The binder covers a surface of bacterial diaminohydroxyphosphoribosylaminopyrimidine deaminase formed by the enzyme's first helix, the loop after it and a helix near the C-terminus. Nonpolar side chains lie there among glutamates and arginines, facing the first and third helices of a 63-residue minibinder. All structures and effects on binding described here are computed rather than measured.

Target sequence: MNDDLRWMERCLELAALAAGRTAPNPMVGAVVVRDGVLLAEGFHERAGLAHAEVSALRKLDGRAEGATLYVSLEPCCHHGRTPPCTDALLRAGVRRVVIGMIDPNPLVCGRGVAILRSAGIEVVVGVHERACRELNRVYIAGVAERGALSERATLTS

Starting binder: NEYERLRALFLRIANEPLSDEEMAEVAERIREYLESDDPQVRLAAPYYLLFYQFKMRLRRARQ

Predicted complex (target, then binder):
């Protein structure tokens, strides 16, 4: 059974719906599944709108006890204009989170995974990772460019 | 509008039980949008072609 692959394929489909509309934000899709049944879907529609995970959970009134959440990019864990997606996942009661790729953003960069695991959630990383990275290659390059400039500035100071 | 017409082609690739030949035909129609005057369309079309390639890899892996 490769149900994780199937559901991550759906996350990629959902993410791509926003192609051309999310920059500078990545394209991200999410689905919530329990007992093999799709409960909700979400994607990040545009910069400034809800992240994919939150969009999906809102359709369930924020409750997904015992469910698996699939998401193409590691959930955010820092406070910005909105509360972190890791907080929403914890409050929802998800049992398991399946992630396509780690977010190379240094503010996240594995911390989202660590937060979820420390709260007792099972986390799987790397499902359809190549496709997830290909979809967001512009975002990834932008993160790498900012990191390289920062490292260069440090060396010259 | 043009963006929604392009998105409809993508949804065929994602959701419809197309033959390999039909998939290739839809992909060729998507390629026509690479030179669109609309910036959102020009940005979206390459991603839909990437997704087409992904779907075809999955289909070949199942054969």
């Amino acid at each position: 059974m490769n149900d994780d692959l199937r559901w991550m394929e759906r996350c990629l489909e959902l993410a791509a719906l926003a192609a051309g509309r999310t920059a500078p934000n990545p394209m991200v899709g999410a689905v919530v599944v329990r007992d093999g049944v799709l409960l909700a879907e979400g994607f990040h529609e545009r910069a400034g709108l809800a992240h994919a995970e939150v969009s999906a959970l809102r359709k369930l009134d924020g409750r997904a006890e015992g469910a698996t959440l699939y998401v193409s990019l590691e959930p955010c864990c820092h406070h910005g204009r909105t509360p972190p997606c890791t907080d929403a996942l914890l409050r929802a009661g998800v049992r398991r989170v399946v992630i396509g790729m780690i977010d190379p953003n240094p503010l996240v960069c594995g911390r989202g995974v660590a937060i979820l695991r420390s709260a007792g959630i099972e986390v799987v990383v790397g499902v359809h990772e190549r496709a997830c990275r290909e979809l967001n290659r512009v975002y990834i390059a932008g993160v790498a460019e900012r990191g390289a400039l920062s490292e260069r500035a440090t060396l010259t100071s | 509008n043009e963006y929604e017409r392009l998105r409809a082609l993508f949804l065929r690739i994602a959701n419809e039980p197309l033959s390999d030949e039909e998939m290739a035909e839809v992909a060729e129609r998507i390629r026509e949008y690479l030179e669109s005057d609309d910036p959102q369309v020009r940005l979206a079309a390459p991603y839909y072609l990437l997704f087409y390639q992904f779907k075809m890899r999955l289909r070949r892996a199942r054969q």

Each round alters the reference, meaning the best binder so far. The first substitution is F10->H, at a first-helix phenylalanine resting on the target's E13, A16 and L17. It is predicted to be neutral for binding. Histidine keeps the L17 contact and hydrogen-bonds to the E13 backbone, while binder Y48 bonds to the A16 backbone. These polar gains may offset the lost packing, and the reference stays.

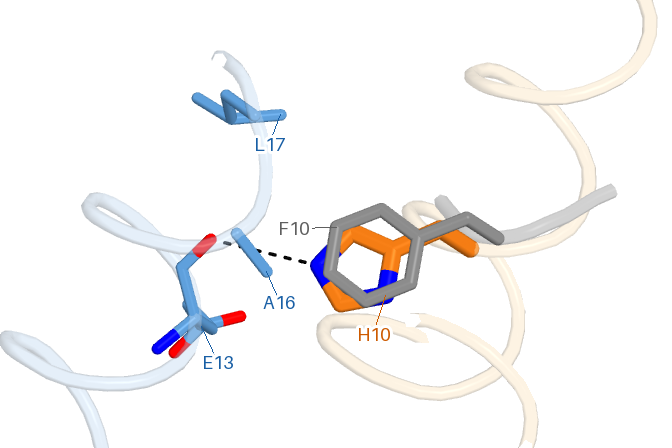
F10->H beside target E13, A16 and L17, with the old side chain gray, the new one orange and target residues blue. The close-ups each come from a single predicted structure, whose polar contacts are dashed; the text goes by what most predictions agree on, which may be fewer bonds.

Next is F51->W, where the third helix packs against target L12 and E13. Following this substitution, predicted binding is reduced. The variant has no reliable pose, though the larger indole plausibly crowds the target helix.

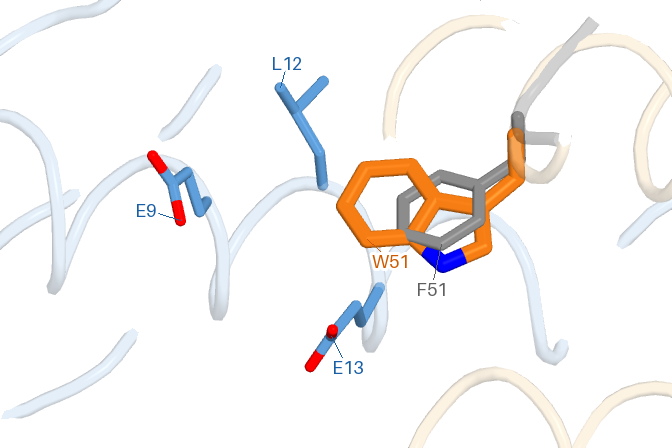
F51->W with target E9, L12 and E13.

Q40->Y + R62->H alters a glutamine that grazes target G20 and R21 and an arginine paired with target E9. Against the reference, it lowers predicted affinity. The binder's placement is uncertain. Losing the salt bridge could be costly, but the tyrosine may also contribute.

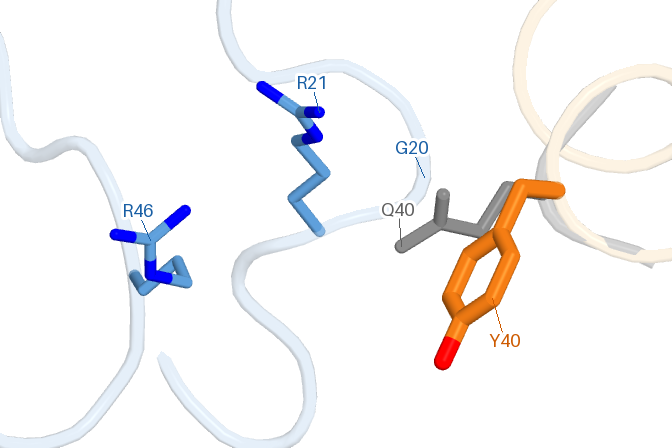
Q40->Y with target G20, R21 and R46.

Q40->M + F51->K changes the same glutamine and the ring on target L12 and E13. In the model, the pair seems to hurt binding. No dependable pose emerges. Lysine may be a poor partner for the nonpolar L12, although its effect cannot be separated from methionine's.

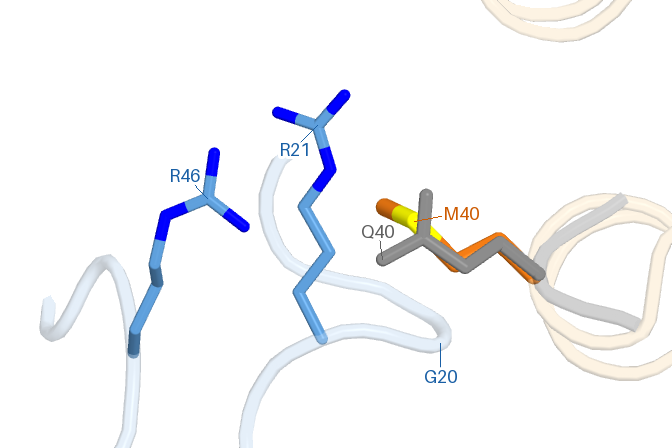
Q40->M with target G20, R21 and R46, the variant laid onto the earlier design's pose.

R7->V + F51->R removes a first-helix positive charge close to target R21 and again replaces the ring on L12 and E13. Predicted affinity after this round is reduced, and the pose is unresolved. A charge at binder position 51 may be unwelcome despite the nearby glutamate, but valine is not tested alone.

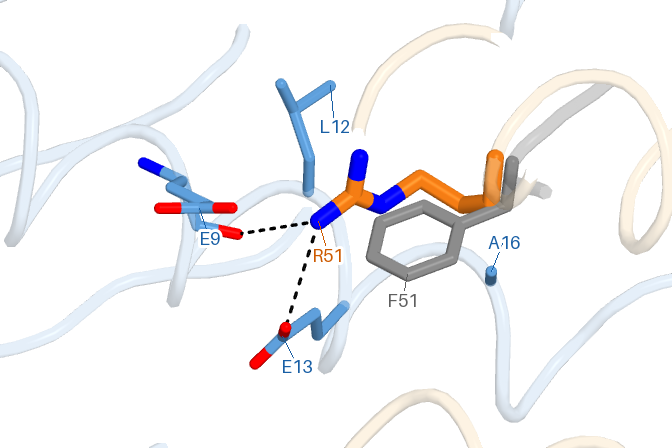
F51->R with target E9, L12, E13 and A16.

Q40->N + R57->L shortens the glutamine by the target loop and replaces an arginine that pairs with target E134 while lying near target R130. Weaker binding is computed. Leucine cannot form that salt bridge, but without a trustworthy pose the cause stays open. The starting design remains the reference.

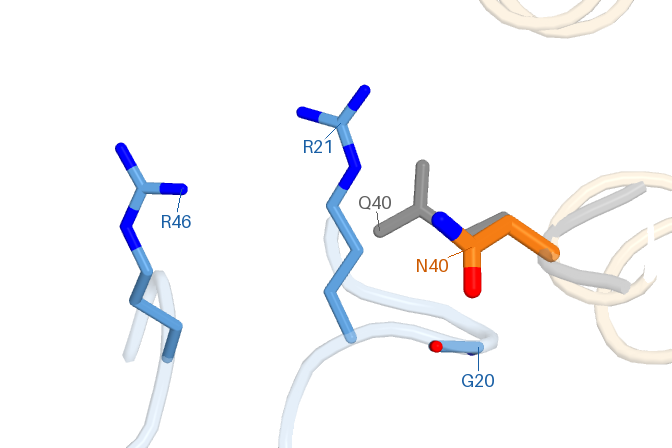
Q40->N with target G20, R21 and R46.

A14->I enlarges a first-helix alanine that touches target E13. The substitution is predicted to be favorable for binding. Isoleucine keeps that contact and reaches target L17, probably covering nonpolar surface that alanine leaves open. Binder F10 loses touch with E13 and binder R57 loses its bridge to E134, yet this design becomes the reference.

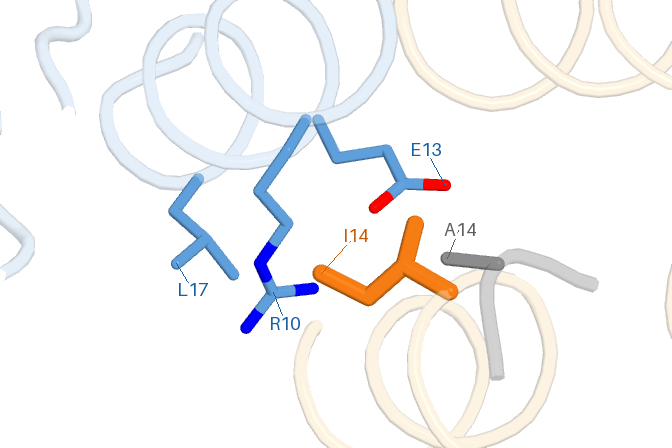
A14->I with target R10, E13 and L17.

Y3->G + I14->H replaces that isoleucine, on target E13 and L17, and a tyrosine that lies against target R21 and hydrogen-bonds to the A19 backbone. Following these substitutions, predicted binding is sharply reduced, and the model cannot place the binder with confidence. Glycine removes a side chain and tends to loosen helices, while histidine is more polar than isoleucine. Either could be responsible.

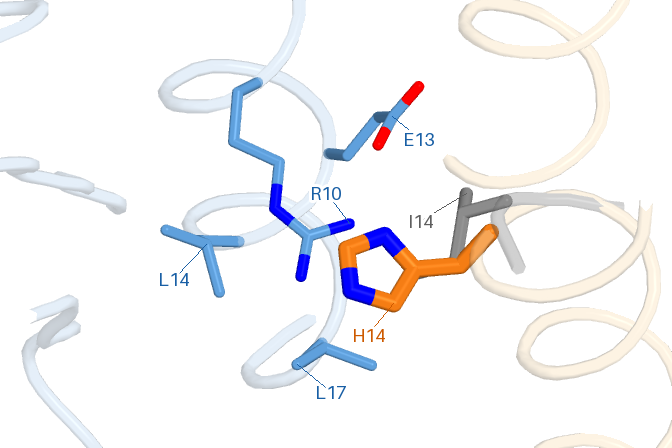
I14->H with target R10, E13, L14 and L17.

R5->E reverses the charge of a first-helix residue with no lasting target contact. It keeps predicted affinity at about the reference level. The glutamate makes no lasting contact either, which probably explains the indifference, and it is not kept.

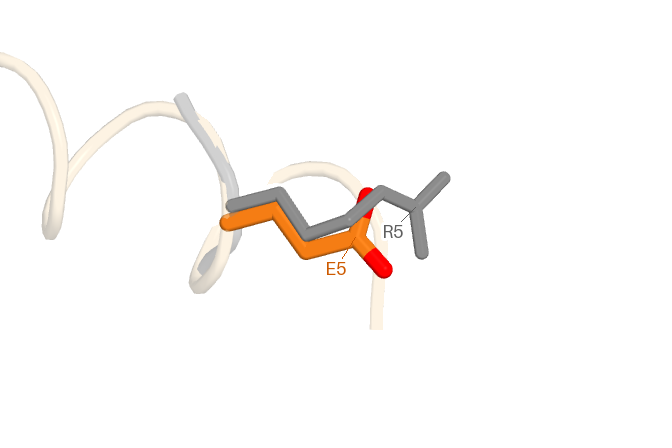
R5->E, with no target residue close enough to draw.

N1->D + F54->I changes the binder's first residue, which has no steady partner, and a third-helix ring lying on target L12, H128 and A131. The pair seems to help modelled binding, and both are carried forward. D1 still has no steady partner, and I54 only brushes target A131, E134 and L135. Binder F51 gains target A16 and binder R57 settles against R130 despite their like charges. Meanwhile binder Y3 loses its bond to A19, E4 its bridge to R21, and Y47 its contact with L135. A smaller residue at 54 may let the helix seat differently, but the contacts do not clearly explain the gain, and neither substitution is isolated.

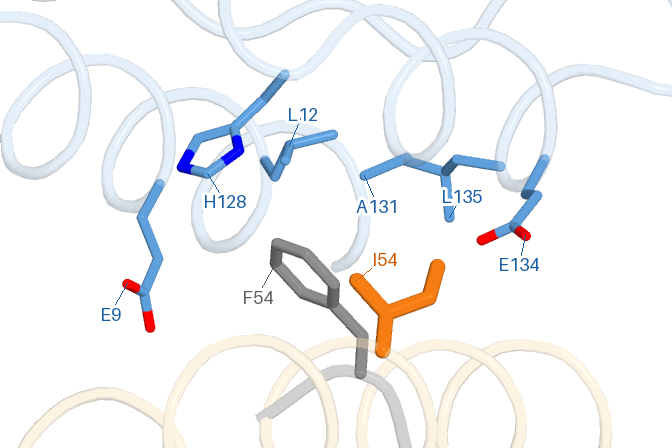
F54->I with target E9, L12, H128, A131, E134 and L135.

F10->L revisits the ring that now rests on target A16 and L17. Predicted affinity after the substitution is improved, and the reference takes it up. Leucine keeps the same partners. Across the interface, binder L50 gains target L135 and R137, and binder I54 packs more firmly on L135, while binder N15 and A44 lose target R10 and A19, respectively. Since histidine was neutral here, a compact nonpolar side chain may fit better than either ring.

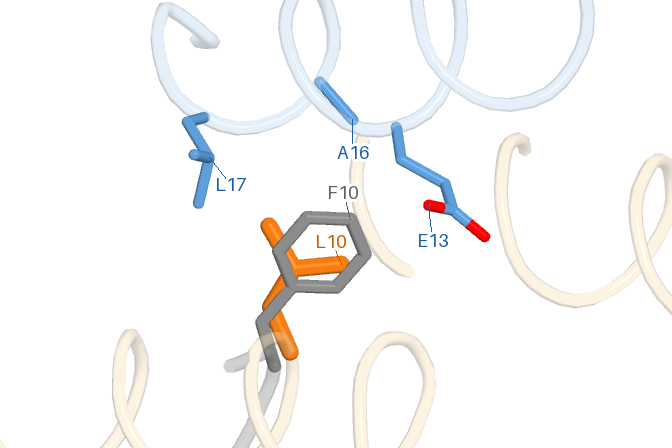
F10->L with target E13, A16 and L17.

Q40->L + L58->Y replaces a glutamine now hydrogen-bonded to the target's G20 backbone and a third-helix leucine on target E9 and H128. Much weaker binding is computed. L40 touches G20 but cannot keep the bond. Y58 retains leucine's partners, adds target L12 and hydrogen-bonds to H128. Binder Y47 reaches target V138, but binder R7 lets go of L17 and L50 of R137. The lost bonds or tyrosine's bulk may outweigh the added contacts.

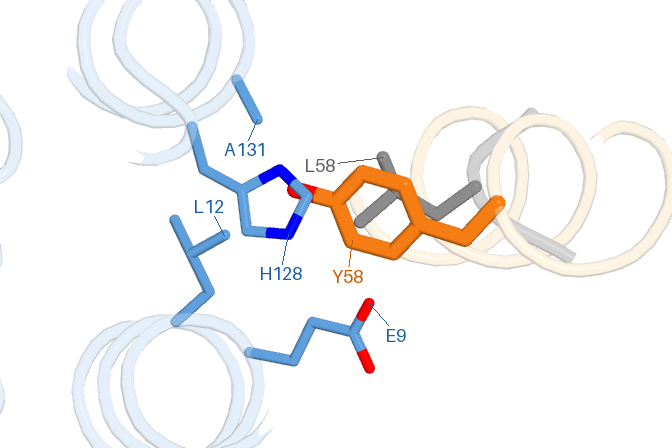
L58->Y with target E9, L12, H128 and A131.

R7->Q replaces an arginine that packs on target L17 and bonds to its backbone, close to the like-charged R21. It is predicted to be neutral for binding. Glutamine hardly reaches L17, while binder L43 picks up target G20. Relief from repulsion may balance the lost contacts, and R7 stays.

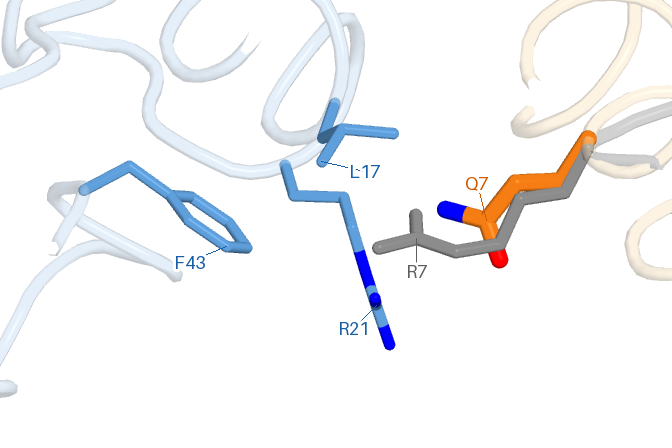
R7->Q with target L17, R21 and F43.

L50->F puts a ring where a third-helix leucine packs on target L135 and R137. Following this substitution, predicted binding is greatly reduced. Phenylalanine keeps R137 but loses L135, suggesting that it cannot fit where leucine sits. New contacts from binder Y3, L43 and Y47 to target R21, G20 and V138, respectively, do not compensate.

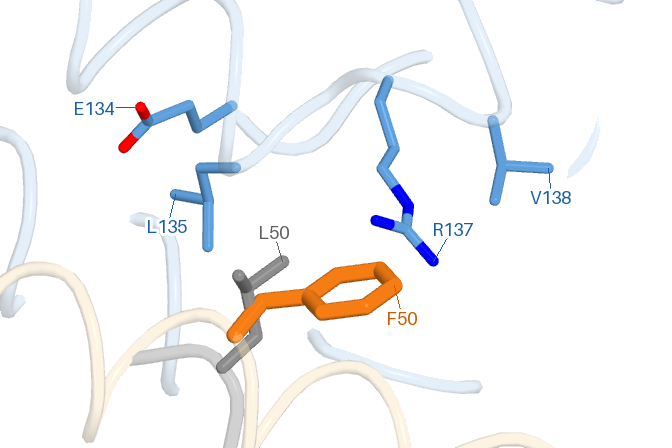
L50->F with target E134, L135, R137 and V138.

F51->L changes the ring lying across target L12, E13 and A16. With the reference as baseline, it raises predicted affinity and is kept. Leucine holds the same partners. Binder N15 and the I14 backbone hydrogen-bond to target R10, and binder A44 regains A19, while binder R7, L50 and I54 lose packing on L17, R137 and L135, respectively. Taken with the tryptophan, lysine and arginine variants, this suggests a site suited to a nonpolar side chain of moderate size.

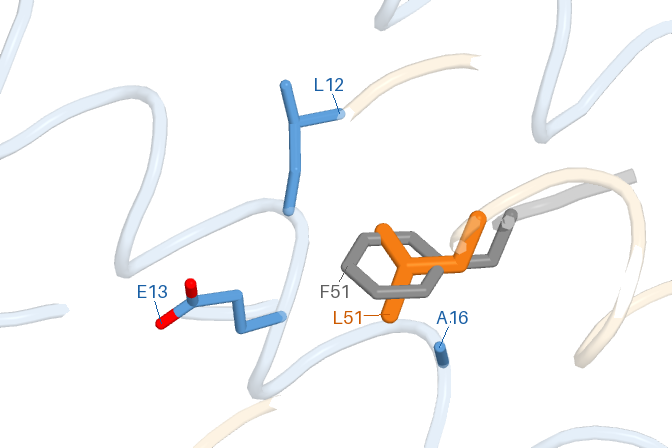
F51->L with target L12, E13 and A16.

I54->D introduces a charge where isoleucine rests on target A131. In the model, it seems to hurt binding severely. The binder adopts a different pose, with D54 touching target C109 and forming a salt bridge with R111. A carboxylate is probably ill suited to the original site, which is nonpolar and near target E134.

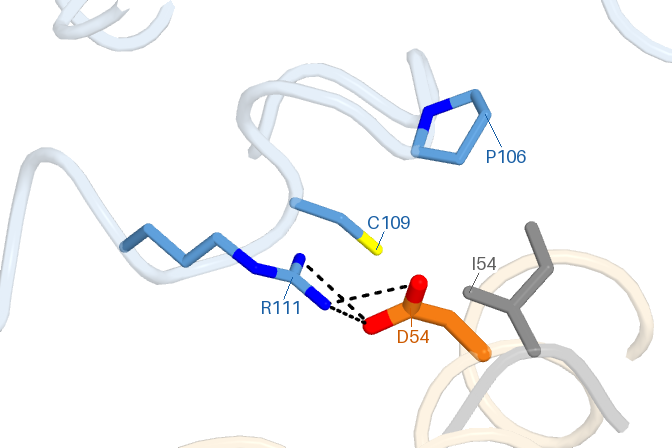
I54->D with target P106, C109 and R111, the old binder laid onto the new pose.

The best design overall carries N1->D + F10->L + A14->I + F51->L + F54->I. Its modelled interface is confident, and it is predicted to bind far better than the start.

Final binder: DEYERLRALLLRIINEPLSDEEMAEVAERIREYLESDDPQVRLAAPYYLLLYQIKMRLRRARQ

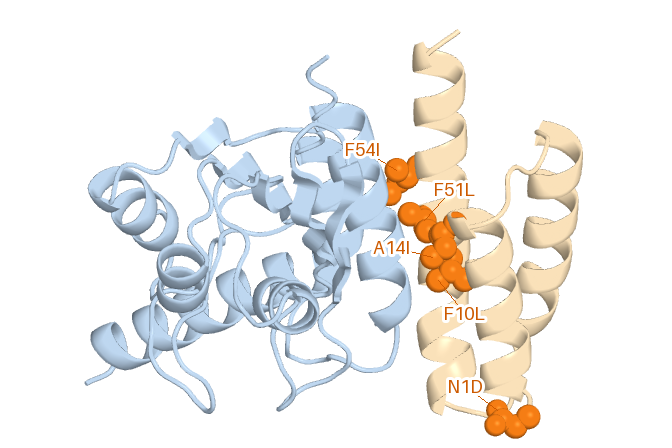
The final complex, with the target pale blue, the binder pale orange and side chains that differ from the start as orange spheres.

For this target, the predictions favor medium-sized aliphatic side chains at the center of the interface. Binder L10, I14 and L51 cover the target's first helix around L12, E13, A16 and L17, and each is supported by a single substitution. On the C-terminal helix, they favor leucine at binder position 50 against target L135, and a nonpolar residue at 54 against A131, though isoleucine's advantage there appears only alongside N1->D.

Other contacts in the final model are less directly tested. Binder Y3, L43, A44, Y47 and Y48 cover the target loop from A19 to R21, L11 rests on target L17, and L58 meets target E9 and H128. Positive charges line the edge, with binder K55 pairing with target E9 and E13, R62 with E9, and R57 with E134.

The predictions argue against phenylalanine at binder position 50, tryptophan at 51 and aspartate at 54. They also caution against positive charge at 51 and against replacing Q40, although those changes come only in pairs. Positions 5 and 7 tolerate glutamate and glutamine, respectively. Throughout, fit appears to matter more than bulk or an added hydrogen bond.